# A nanobody against Regulator of microtubule dynamics protein 1

The target is Regulator of microtubule dynamics protein 1 from *Rhodothermus*, possibly a single domain of it.

Target sequence: MRSGKSRLLIVALWLLGAKVGWAQDGLWLAHVDSLWQQGAFEEALALLDDSLQRNPNAAELLWRRSRLRVELGLRARDKERRRGLYRLGLEDARAAIAADSLNSRAYVAAAIAAGRLALVSGPRAKVELARQIRAYIDRALALDPNDDIAYHLRGRWRYEVATLSFFERTLVRLIYGGLPDASLEEAAEDFRRALALRERVVHHLELGRTLLRLGDREGAIHELERALALPPTEPDDTTYQAEARRLLARIR

Starting nanobody, numbered sequentially along the chain: QVQLQESGGGLVQAGGSLRLSCAASGRTSSILVMGWFRQAPGKEREFVATIRWSDGSAYYTDSVKGRFTISRDNAKNTVYLQMNSLKPDDTAVYYCAAITDASDGDSMLGWYNYWGQGTQVTVSS

Folding the sequences together gives this model.
């Protein structure tokens, strides 16, 4: 199914694009995106590395390499390699922004890479990265208000801020320069907006998690069951579905 | 895991002084920040003072500046709160708190938080 239908669609788009004189870049990007969907991250990275040697300031290649380096970092066993890949991913996304400051996907890639880097950073760096993440998300949504991933990222950001402990909130406010306020209700609305634009396992999972924290047990069960009902078509969907099962087991 | 034990609370007349201590035990090498919070009857818990473990930088809420001093003894893994010129409004349960590194978490803002059981401070007028 995957190789047959995906290859025919890619070829058809390539042929149609050739009529307008810029189909080659479109076909390369579609091929890279196909490899991503298949989880062939090393192969996709090799193609991007080769193309970026010839065109080092191509924003469409840079933000894609950022996303790929993050995916490789998620799968790395060594902690220093993981941190290094997240840092390189952020550098690529920032280079994409510098190359094209109107590219909404570059800001999304920067927010993702900065979020992953924050996981492995000390408290001051975590808070500085969190401020940058919110700025990247806000810019991405200003440029493209129909990006379901950008709404998901804002929902995740709002969830993280809203669930800070009292001690953490005090330190962020008084010592580390503060963060914009956020609520669990706002996070839930962002995940609903993401779902309205595109249904994904991860959007249902995080809406369910947020509703549980809000005390909406019935709503949380509904969303988590929706996450499990979807076919796992994206590389991390089975991981997200496993998490949805764990949450359901705790509340049933 | 870190355990915190407060001591030094008690009854004191307005204008008096008390010194609170909080000893940390367990996996104390990961401590980043320690501090003091307080909760008066019927009120929300509030920040009093904190100290960064690496360099001893101290931060205070406005109502205690000039009267309270936070300090540390790294060798004993202990934080102190010297409370001078005490006022009846300082009456509260005082809680020691610590934050440790949680860089292996799934959260971009993840820290581990630890709290002591609290020690009562009562300032009579």
């Amino acid at each position: 199914m995957r190789s047959g239908k995906s290859r025919l669609l890619i070829v058809a788009l390539w042929l149609l694009g050739a009529k307008v004189g810029w189909a080659q870049d479109g076909l390369w990007l579609a091929h890279v995106d196909s490899l991503w969907q298949q989880g062939a991250f090393e192969e996709a990275l090799a193609l991007l590395d080769d193309s970026l040697q010839r065109n080092p300031n191509a924003a469409e290649l840079l933000w894609r390499r950022s996303r790929l380096r993050v995916e490789l970092g998620l799968r790395a066993r060594d902690k220093e390699r993981r941190r290094g890949l997240y840092r390189l991913g952020l550098e690529d996304a920032r280079a994409a922004i510098a190359a094209d400051s109107l590219n909404s996907r570059a800001y999304v890639a920067a927010a993702i890479a900065a979020g992953r880097l924050a996981l492995v950073s000390g408290p001051r760096a975590k808070v500085e990265l969190a401020r940058q993440i919110r700025a990247y998300i806000d810019r991405a949504l200003a440029l493209d208000p129909n990006d379901d991933i950008a709404y998901h990222l804002r929902g995740r950001w709002r969830y993280e801020v809203a669930t800070l402990s009292f001690f953490e909130r005090t330190l962020v406010r008084l010592i580390y320069g503060g963060l914009p306020d956020a609520s669990l209700e706002e996070a839930a609305e962002d995940f609903r907006r993401a779902l309205a634009l595109r249904e994904r396992v991860v959007h249902h999972l995080e809406l369910g998690r947020t509703l549980l924290r809000l005390g909406d047990r019935e709503g949380a069960i509904h969303e988590l069951e929706r996450a499990l009902a979807l076919p796992p078509t994206e590389p991390d969907d089975t991981t997200y579905q496993a998490e949805a099962r764990r949450l359901l087991a705790r509340i049933r | 895991q870190v355990q915190l034990q407060e001591s030094g609370g008690g009854l004191v007349q307005a204008g008096g002084s008390l010194r609170l201590s909080c000893a940390a035990s367990g996996r104390t090498s990961s401590i980043l920040v320690m501090g003091w919070f307080r909760q008066a009857p019927g009120k929300e818990r509030e920040f009093v003072a904190t100290i960064r473990w690496s360099d001893g930088s101290a931060y205070y809420t406005d109502s205690v500046k000039g009267r309270f001093t936070i300090s540390r003894d790294n060798a004993k893994n202990t934080v102190y709160l010297q409370m001078n010129s005490l006022k009846p409004d300082d009456t509260a349960v005082y809680y020691c708190a610590a934050i440790t590194d949680a860089s292996d978490g799934d959260s971009m803002l993840g820290w581990y938080n630890y709290w002591g059981q609290g020690t009562q401070v009562t300032v009579s007028s």

Every structure and every verdict on binding below is a prediction computed from a modelled interface, and none has been measured.

## The second loop at position 52

What does the mutation arginine 52 to asparagine, in the binder's second loop (CDR2), do to the starting design?

Predicted affinity rises, by a plain margin, and this candidate becomes the new parent. In the starting design, the binder's Arg52 only grazes the target's Ile175; Asn52 makes no steady contact at all. Elsewhere, the binder's Trp115 now also rests against Phe166, while the backbone of Trp111 loses its hydrogen bond to Glu168. A long, charged side chain probably gains little beside a greasy isoleucine, so giving it up should cost little. Why the result improves, rather than merely holding, is not clear from the contacts.

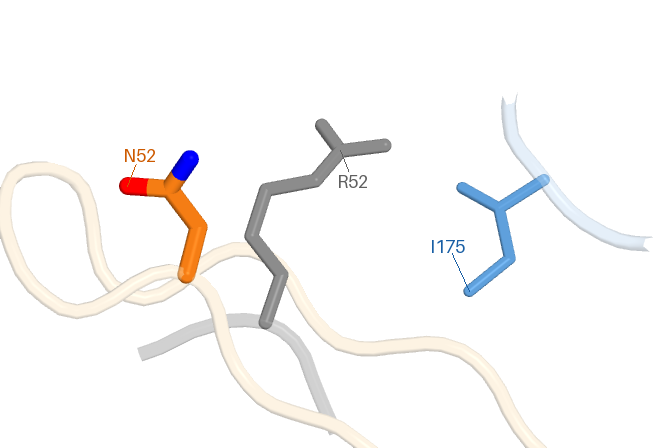
Arginine 52 to asparagine, with the old side chain in gray, the new one in orange and the target's Ile175 in blue. These views use one predicted model apiece and draw its polar contacts as dashes; the text follows the consensus of the predictions, so the two can differ.

## The third loop, from its base to its far end

If isoleucine 99, in the long third loop (CDR3), changes to threonine, does the interface hold?

The mutation is predicted to be strongly deleterious, so the parent stays as it was. Ile99 sits against the target's Phe167, Glu168 and Leu171. With Thr99 the model no longer settles on a placement that can be trusted, so there are no new contacts to read. Threonine is smaller and more polar than isoleucine, and it probably fills this largely greasy spot less well.

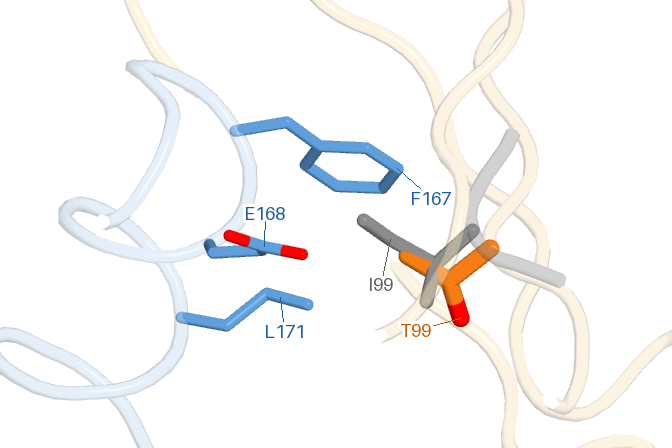
Isoleucine 99 to threonine, shown with the target's Phe167, Glu168 and Leu171.

What about asparagine 113 to aspartate, a swap of nearly equal size near the end of the same loop?

This candidate comes out far behind in the prediction, and the parent is kept. The parent's Asn113 hydrogen-bonds to the target's Ser165 and Glu168. Asp113 instead forms a salt bridge with Arg124, in a pose that differs from the parent's. The likely reason is charge: aspartate is negative, and so is the Glu168 that asparagine had been bonding. The new salt bridge evidently does not make up for the change.

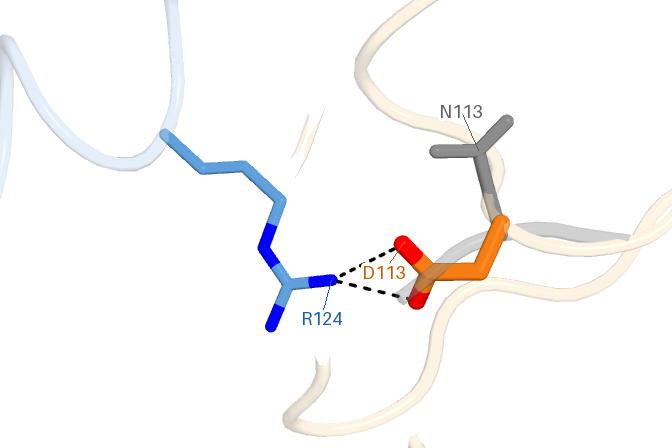
Asparagine 113 to aspartate, with the old binder laid onto the new pose and the target's Arg124 drawn.

How does the parent respond to two mutations at once, leucine 32 to threonine in the first loop (CDR1) and aspartate 106 to glycine in the third?

Predicted affinity falls, plainly though not drastically, and neither mutation is carried forward. Leu32 rests against the target's Pro123, and Thr32 hardly reaches it. Asp106 forms a salt bridge with Arg116, and its backbone hydrogen-bonds to Arg156; Gly106 keeps only light contact with Leu119 and Arg156. Glycine has no side chain with which to answer an arginine's charge, which probably hurts. Still, the two changes were made together, and their shares of the loss cannot be separated.

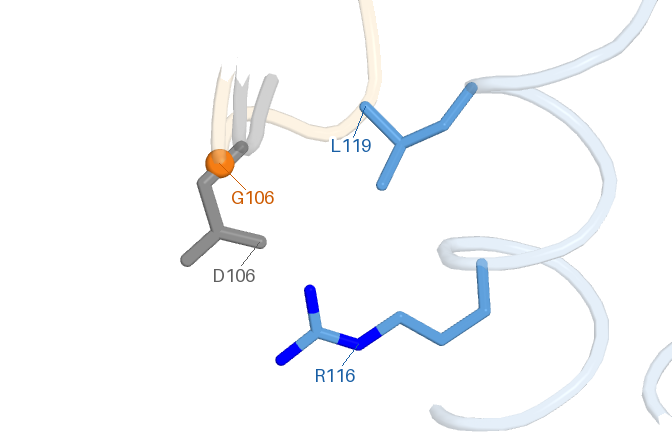
Aspartate 106 to glycine, shown with the target's Arg116 and Leu119.

Does it matter if tyrosine 112, also in the third loop, becomes leucine?

Hardly: the mutation is predicted to be neutral, and the parent remains in place. Tyr112 makes only slight contact with the target's Glu168, and Leu112 does the same. The binder's Thr50 picks up a contact with Phe167, with no visible benefit to the result. A side chain that contributes so little to the interface can probably be exchanged without much consequence.

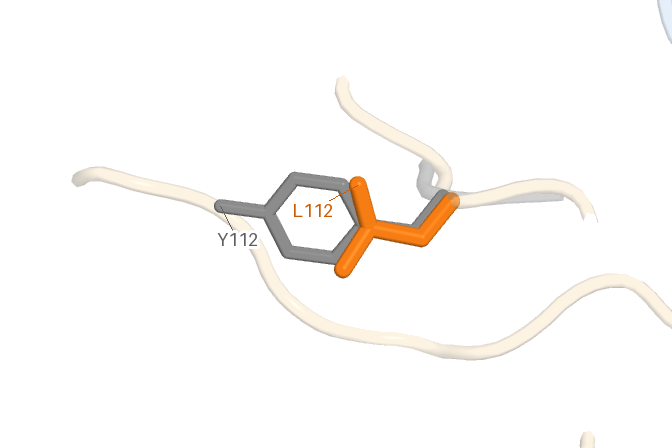
Tyrosine 112 to leucine, where no target residue is close enough to be drawn.

Back at position 113, can asparagine give way to tyrosine?

Predicted affinity falls steeply, and the parent is unchanged. Asn113 still supplies its hydrogen bonds to the target's Ser165 and Glu168, whereas the model finds no dependable position for Tyr113. Tyrosine is much bulkier than asparagine and lacks its amide group, so it is probably a poor substitute in a place that suits a compact polar side chain.

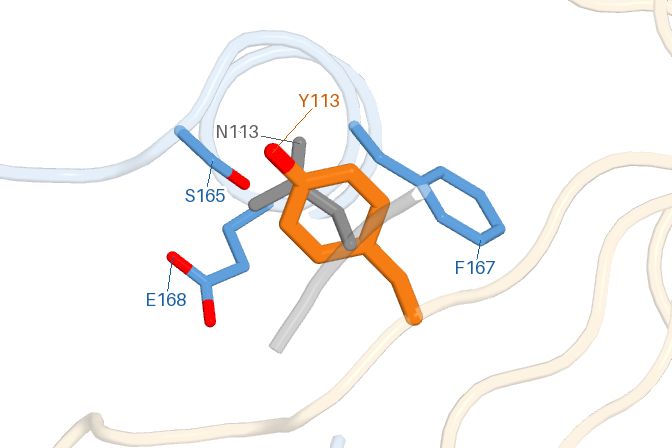
Asparagine 113 to tyrosine, shown with the target's Ser165, Phe167 and Glu168.

What if serine 107 to asparagine is paired with asparagine 113 to aspartate?

The pair lands far behind the parent in the prediction, and neither mutation is kept. In the parent, Ser107 hydrogen-bonds to the target's Glu160, and Asn113 bonds to Ser165 and Glu168. No reliable pose emerges for the double mutant, so its own contacts cannot be compared. Asparagine 113 to aspartate alone already brought a large drop, probably by setting a negative charge near Glu168. That could account for this result too, and it leaves the effect of asparagine at 107 unknown.

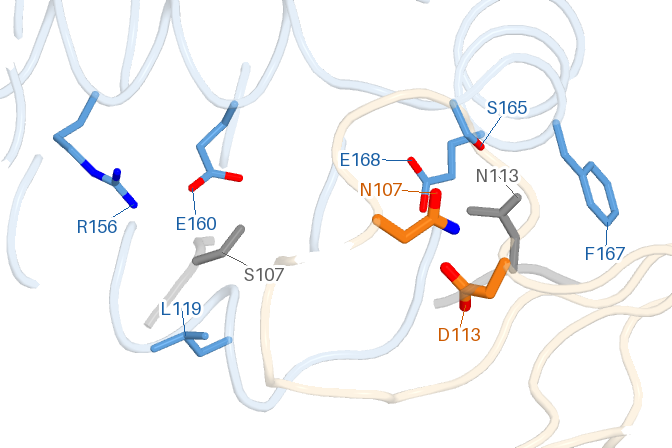
Asparagine 113 to aspartate and serine 107 to asparagine, with the variant laid onto the earlier design's pose and the target's Leu119, Arg156, Glu160, Ser165, Phe167 and Glu168 drawn.

## The second and third loops together

How does the parent fare with tyrosine 59 to glutamate in the second loop and leucine 109 to alanine in the third?

Predicted affinity drops by a large margin, and the parent stands. Tyr59 rests against the target's Ile175, and its side chain hydrogen-bonds to the backbone of Leu174; Glu59 keeps only the contact with Ile175. Leu109 lies against Lys126 and Leu164, while Ala109 just brushes Leu119 and Lys126. The bond from the binder's Ser107 to Glu160 also disappears. Alanine is much smaller than leucine, so lost greasy contact is a plausible part of the cause, but the two mutations were not tested apart.

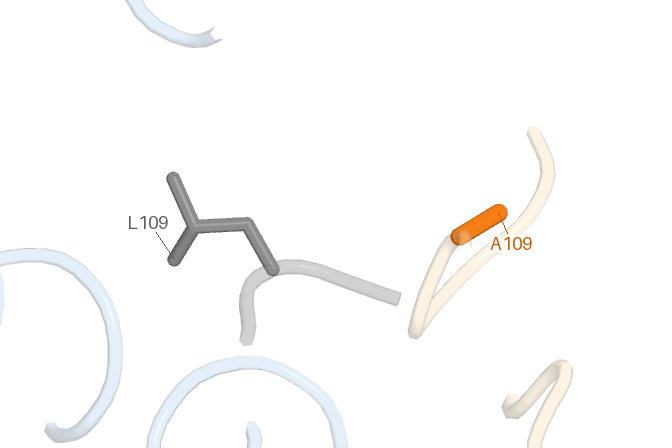
Leucine 109 to alanine, with the old binder laid onto the new pose and no target residue close enough to be drawn.

## The third loop again, from its base to its middle

Could alanine 98 to aspartate, together with asparagine 113 to lysine, work where other changes at 113 were tried?

The combination is predicted to be severely deleterious, and the parent is retained. Ala98 touches the target's Phe167 only lightly, and Asn113 has its usual bonds to Ser165 and Glu168. The model gives no trustworthy placement for either new side chain. Lysine's positive charge might seem welcome beside Glu168, so the outcome hints that charge attraction alone does not replace asparagine here. The charged Asp98, close to a greasy phenylalanine, may share the blame.

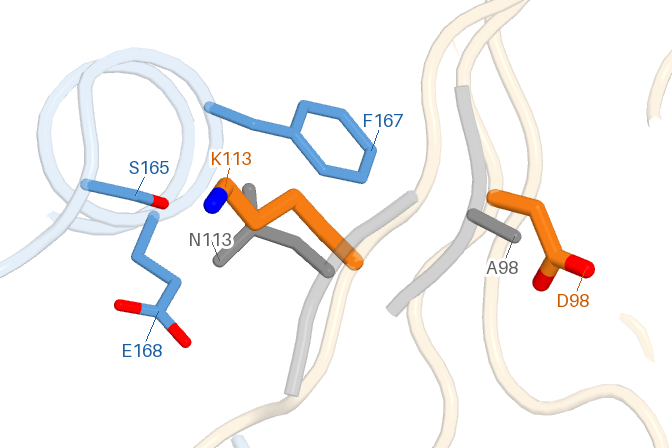
Asparagine 113 to lysine and alanine 98 to aspartate, shown with the target's Ser165, Phe167 and Glu168.

What follows from methionine 108 to alanine combined with glycine 110 to aspartate?

This candidate, too, falls far behind the parent, which is carried on unchanged. Met108 is among the busiest residues in the loop: it lies against the target's Gly115, Ala130, Trp157 and Glu160, and its backbone hydrogen-bonds to Lys126. Gly110 makes only faint contact with Lys126. The double mutant has no pose firm enough to interpret. Alanine is too short to cover what methionine covers, which probably matters, though the contribution of Asp110 is not isolated.

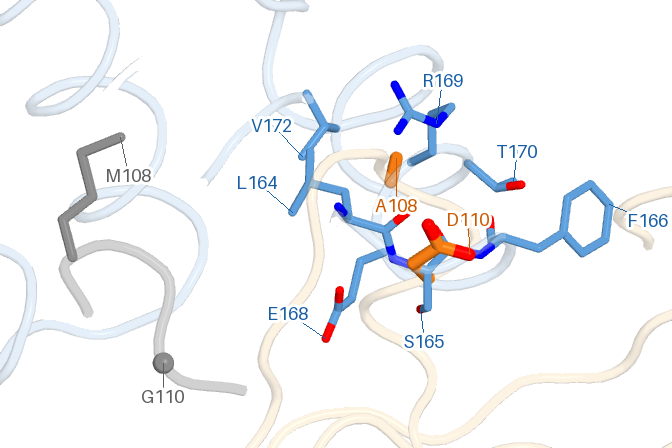
Methionine 108 to alanine and glycine 110 to aspartate, with the variant laid onto the earlier design's pose and target residues including Leu164, Phe166, Glu168 and Val172 drawn.

Can the loop accept two large aromatic residues, through alanine 97 to tyrosine and glycine 105 to tryptophan?

Not according to the prediction, where affinity falls steeply and the parent keeps its place. Ala97 sits against the target's Phe167, but Tyr97 contacts Leu171 instead. Trp105 touches Leu119 as lightly as Gly105 did. Around them, the binder's Phe47, Met108 and Leu109 gain contacts with Leu171, Ile133 and Val161 respectively. Val33 loses Leu171, Ile99 loses Phe167, and Asn113 loses its bond to Ser165. Added bulk probably displaces neighbors that were already well placed, although which mutation is responsible remains open.

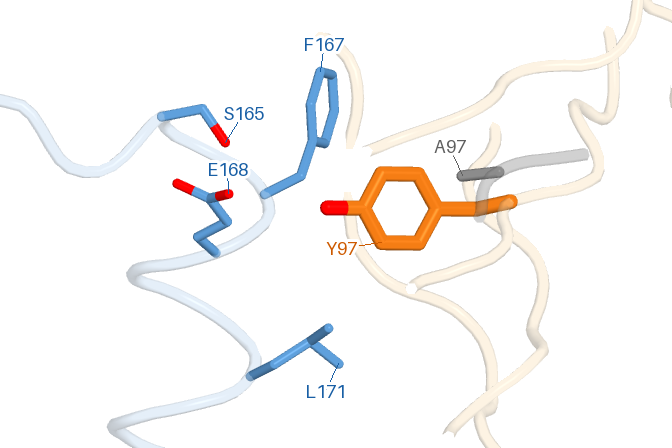
Alanine 97 to tyrosine, shown with the target's Ser165, Phe167, Glu168 and Leu171.

And if methionine 108 alone becomes arginine?

The mutation is predicted to be strongly deleterious, and the parent does not change. Met108's contacts with Gly115, Ala130, Trp157 and Glu160 give way to a salt bridge between Arg108 and the target's Glu206. The new side chain also lies close to two target arginines, Arg156 and Arg209. The pose shifts, and the binder's Val33, Ser107 and Leu109 lose contacts with Leu171, Glu160 and Lys126. Repulsion between like charges is a probable reason, and one salt bridge does not appear to offset it.

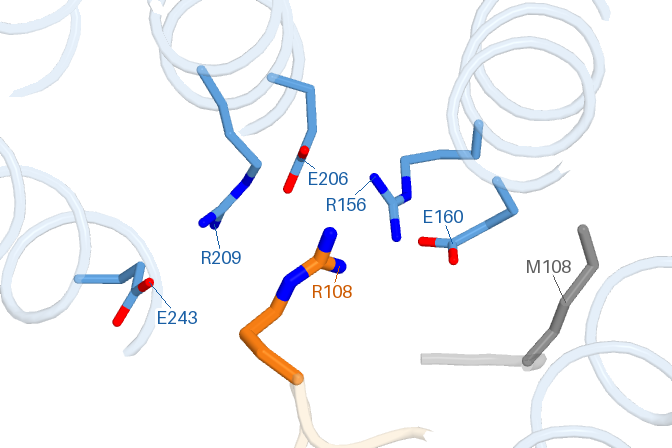
Methionine 108 to arginine, with the old binder laid onto the new pose and the target's Arg156, Glu160, Glu206, Arg209 and Glu243 drawn.

What happens when isoleucine 99 to leucine is joined by glycine 105 to isoleucine?

The pair comes out plainly ahead in the prediction, and both mutations enter the new parent alongside Asn52. Leu99 meets the same three target residues as Ile99 did: Phe167, Glu168 and Leu171. Ile105, like the glycine before it, just skims Leu119. The one recorded gain is a hydrogen bond from the backbone of the binder's Met108 to Glu160. Leucine is as greasy as isoleucine and the same size, which probably explains why the spot accepts it. Which mutation brings the improvement cannot be told.

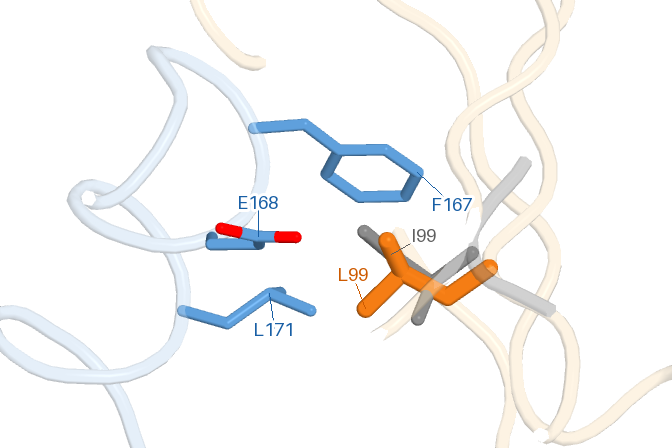
Isoleucine 99 to leucine, shown with the target's Phe167, Glu168 and Leu171.

## Tyr59 and the middle of the third loop

Does the new parent need the hydroxyl of tyrosine 59, if that residue becomes phenylalanine while isoleucine 105 becomes leucine?

Apparently not: the pair is predicted to be neutral, and the parent is left as it is. Tyr59 hydrogen-bonds to the target's Arg124 and rests against Ile175. Phe59 gives up that bond but touches both Leu174 and Ile175. At 105, leucine grazes Leu119 just as isoleucine did. The ring's added greasy contact probably makes up for the missing hydrogen bond.

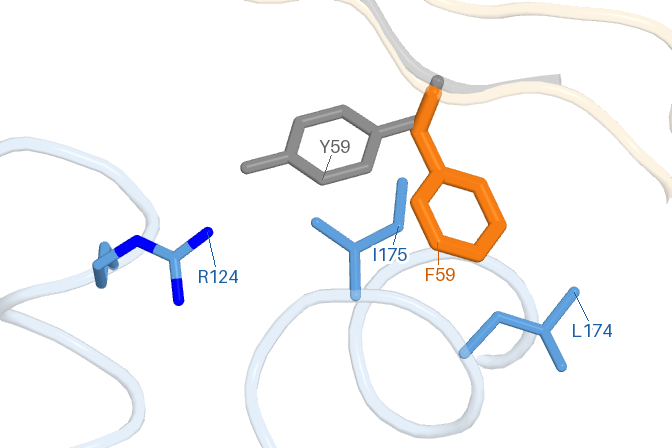
Tyrosine 59 to phenylalanine, shown with the target's Arg124, Leu174 and Ile175.

How do serine 107 to glycine and methionine 108 to isoleucine perform together?

Predicted affinity falls, by a plain rather than a large step, and the parent holds. Ser107's hydrogen bond to the target's Glu160 is gone, with Gly107 only skimming its surroundings. Ile108 still meets Trp157 and Glu160 and gains Ile133, but it loses Gly115, Ala130 and both backbone bonds, to Lys126 and Glu160. The binder's Trp111 gains Leu164 and Val172, which does not rescue the result. Isoleucine is greasy but shaped differently from the longer methionine, and probably covers this surface less completely; the glycine may also contribute to the fall.

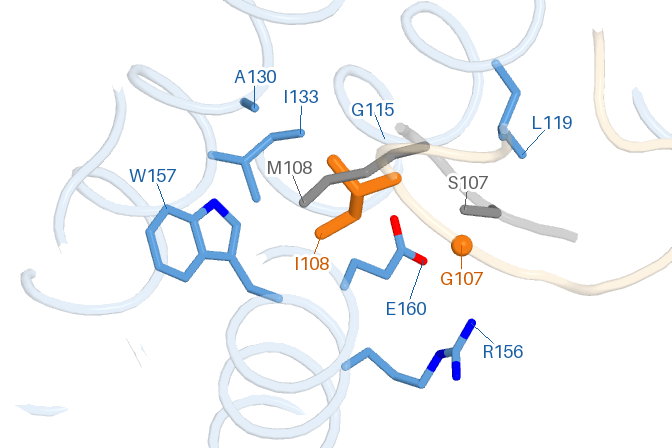
Methionine 108 to isoleucine and serine 107 to glycine, shown with target residues including Gly115, Ala130, Ile133, Trp157 and Glu160.

Would a larger ring serve at position 109, with leucine to phenylalanine?

It serves about equally well: the mutation is predicted to be neutral, so the parent is not replaced. Leu109 lies against the target's Lys126, Ala130, Glu160 and Leu164, with a backbone hydrogen bond to Glu160. Phe109 keeps Ala130, Glu160 and Leu164, adds Val161 and Leu179, and moves the backbone bond to Lys126. The binder's Ser107 loses its bond to Glu160, while Trp111 gains Val172. The extra greasy contact probably balances the lost hydrogen bond.

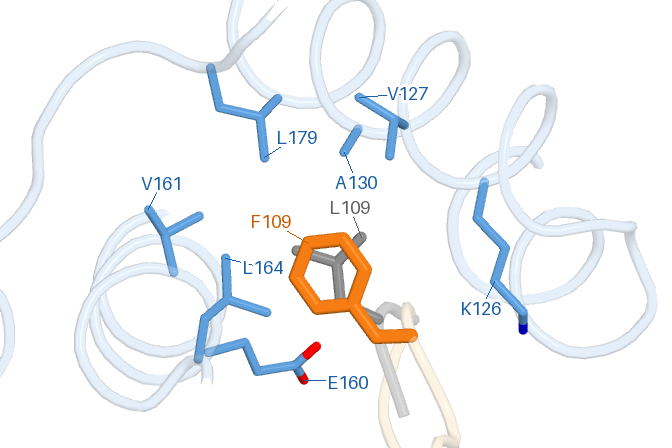
Leucine 109 to phenylalanine, shown with target residues including Lys126, Ala130, Glu160, Val161, Leu164 and Leu179.

Finally, what is the effect of tyrosine 59 to phenylalanine together with aspartate 106 to glutamate?

No real change in predicted affinity results, and the parent stays in place. Phe59 again trades the bond to the target's Arg124 for contact with Leu174, while keeping Ile175. Glu106 retains both of Asp106's links, the salt bridge with Arg116 and the backbone hydrogen bond to Arg156. Glutamate carries the same negative charge on a slightly longer side chain, which probably explains why it substitutes so smoothly.

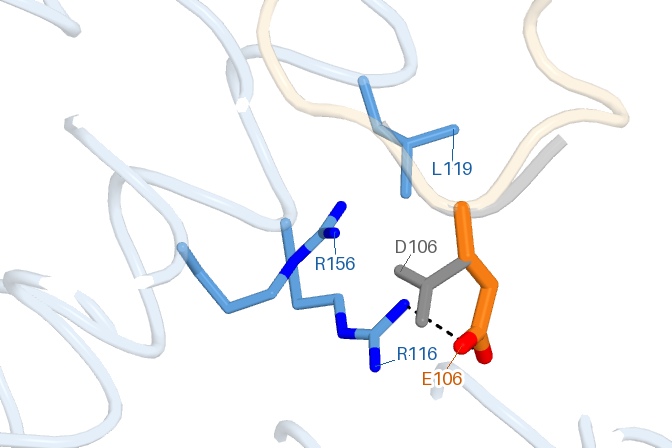
Aspartate 106 to glutamate, shown with the target's Arg116, Leu119 and Arg156.

## The whole interface

Which design ends up on top? It is the parent that carries arginine 52 to asparagine, isoleucine 99 to leucine and glycine 105 to isoleucine. It is predicted to bind far better than the starting design, with a confidently modelled interface.

Final sequence: QVQLQESGGGLVQAGGSLRLSCAASGRTSSILVMGWFRQAPGKEREFVATINWSDGSAYYTDSVKGRFTISRDNAKNTVYLQMNSLKPDDTAVYYCAALTDASDIDSMLGWYNYWGQGTQVTVSS

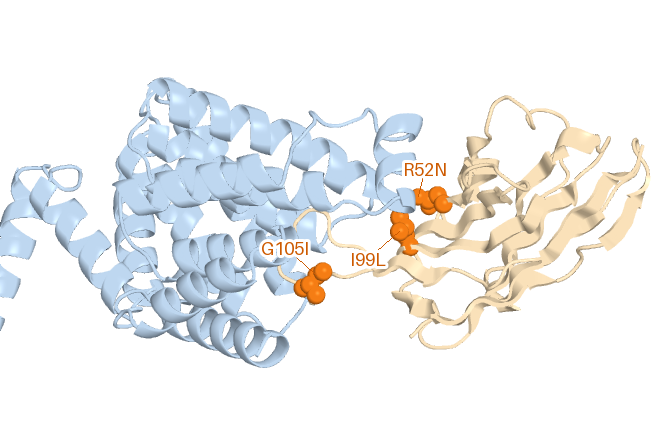
The whole final complex, with the target in pale blue, the binder in pale orange and the side chains that differ from the start as orange spheres.

What does this target want from a binder? The predictions favor a greasy surface with a few well-placed polar groups. Position 99 should be leucine or isoleucine, against the target's Phe167 and Leu171; threonine fails there. Position 108 favors methionine. Arginine on its own is strongly disfavored, and alanine and isoleucine both came out behind, though each with a partner mutation. Position 109 accepts leucine or phenylalanine, while alanine appeared only in a failing pair.

Among the polar positions, 113 is the most exacting. Asparagine, bonding to Ser165 and Glu168, is favored, and aspartate and tyrosine each fail alone; lysine also failed, alongside a second mutation. Position 106 calls for a negative charge facing Arg116, from either aspartate or glutamate, with glycine doubtful. Position 59 suits an aromatic ring, tyrosine or phenylalanine, near Ile175.

Elsewhere there is more freedom, or less certainty. Position 112 tolerates leucine, and position 52 does better with asparagine than with arginine. Isoleucine at 105 belongs to a successful pair and leucine seems equivalent, but neither was tested alone. What the predictions advise against is charge set among greasy contacts, shortened side chains at the busy positions, and bulk forced into the tightly arranged third loop.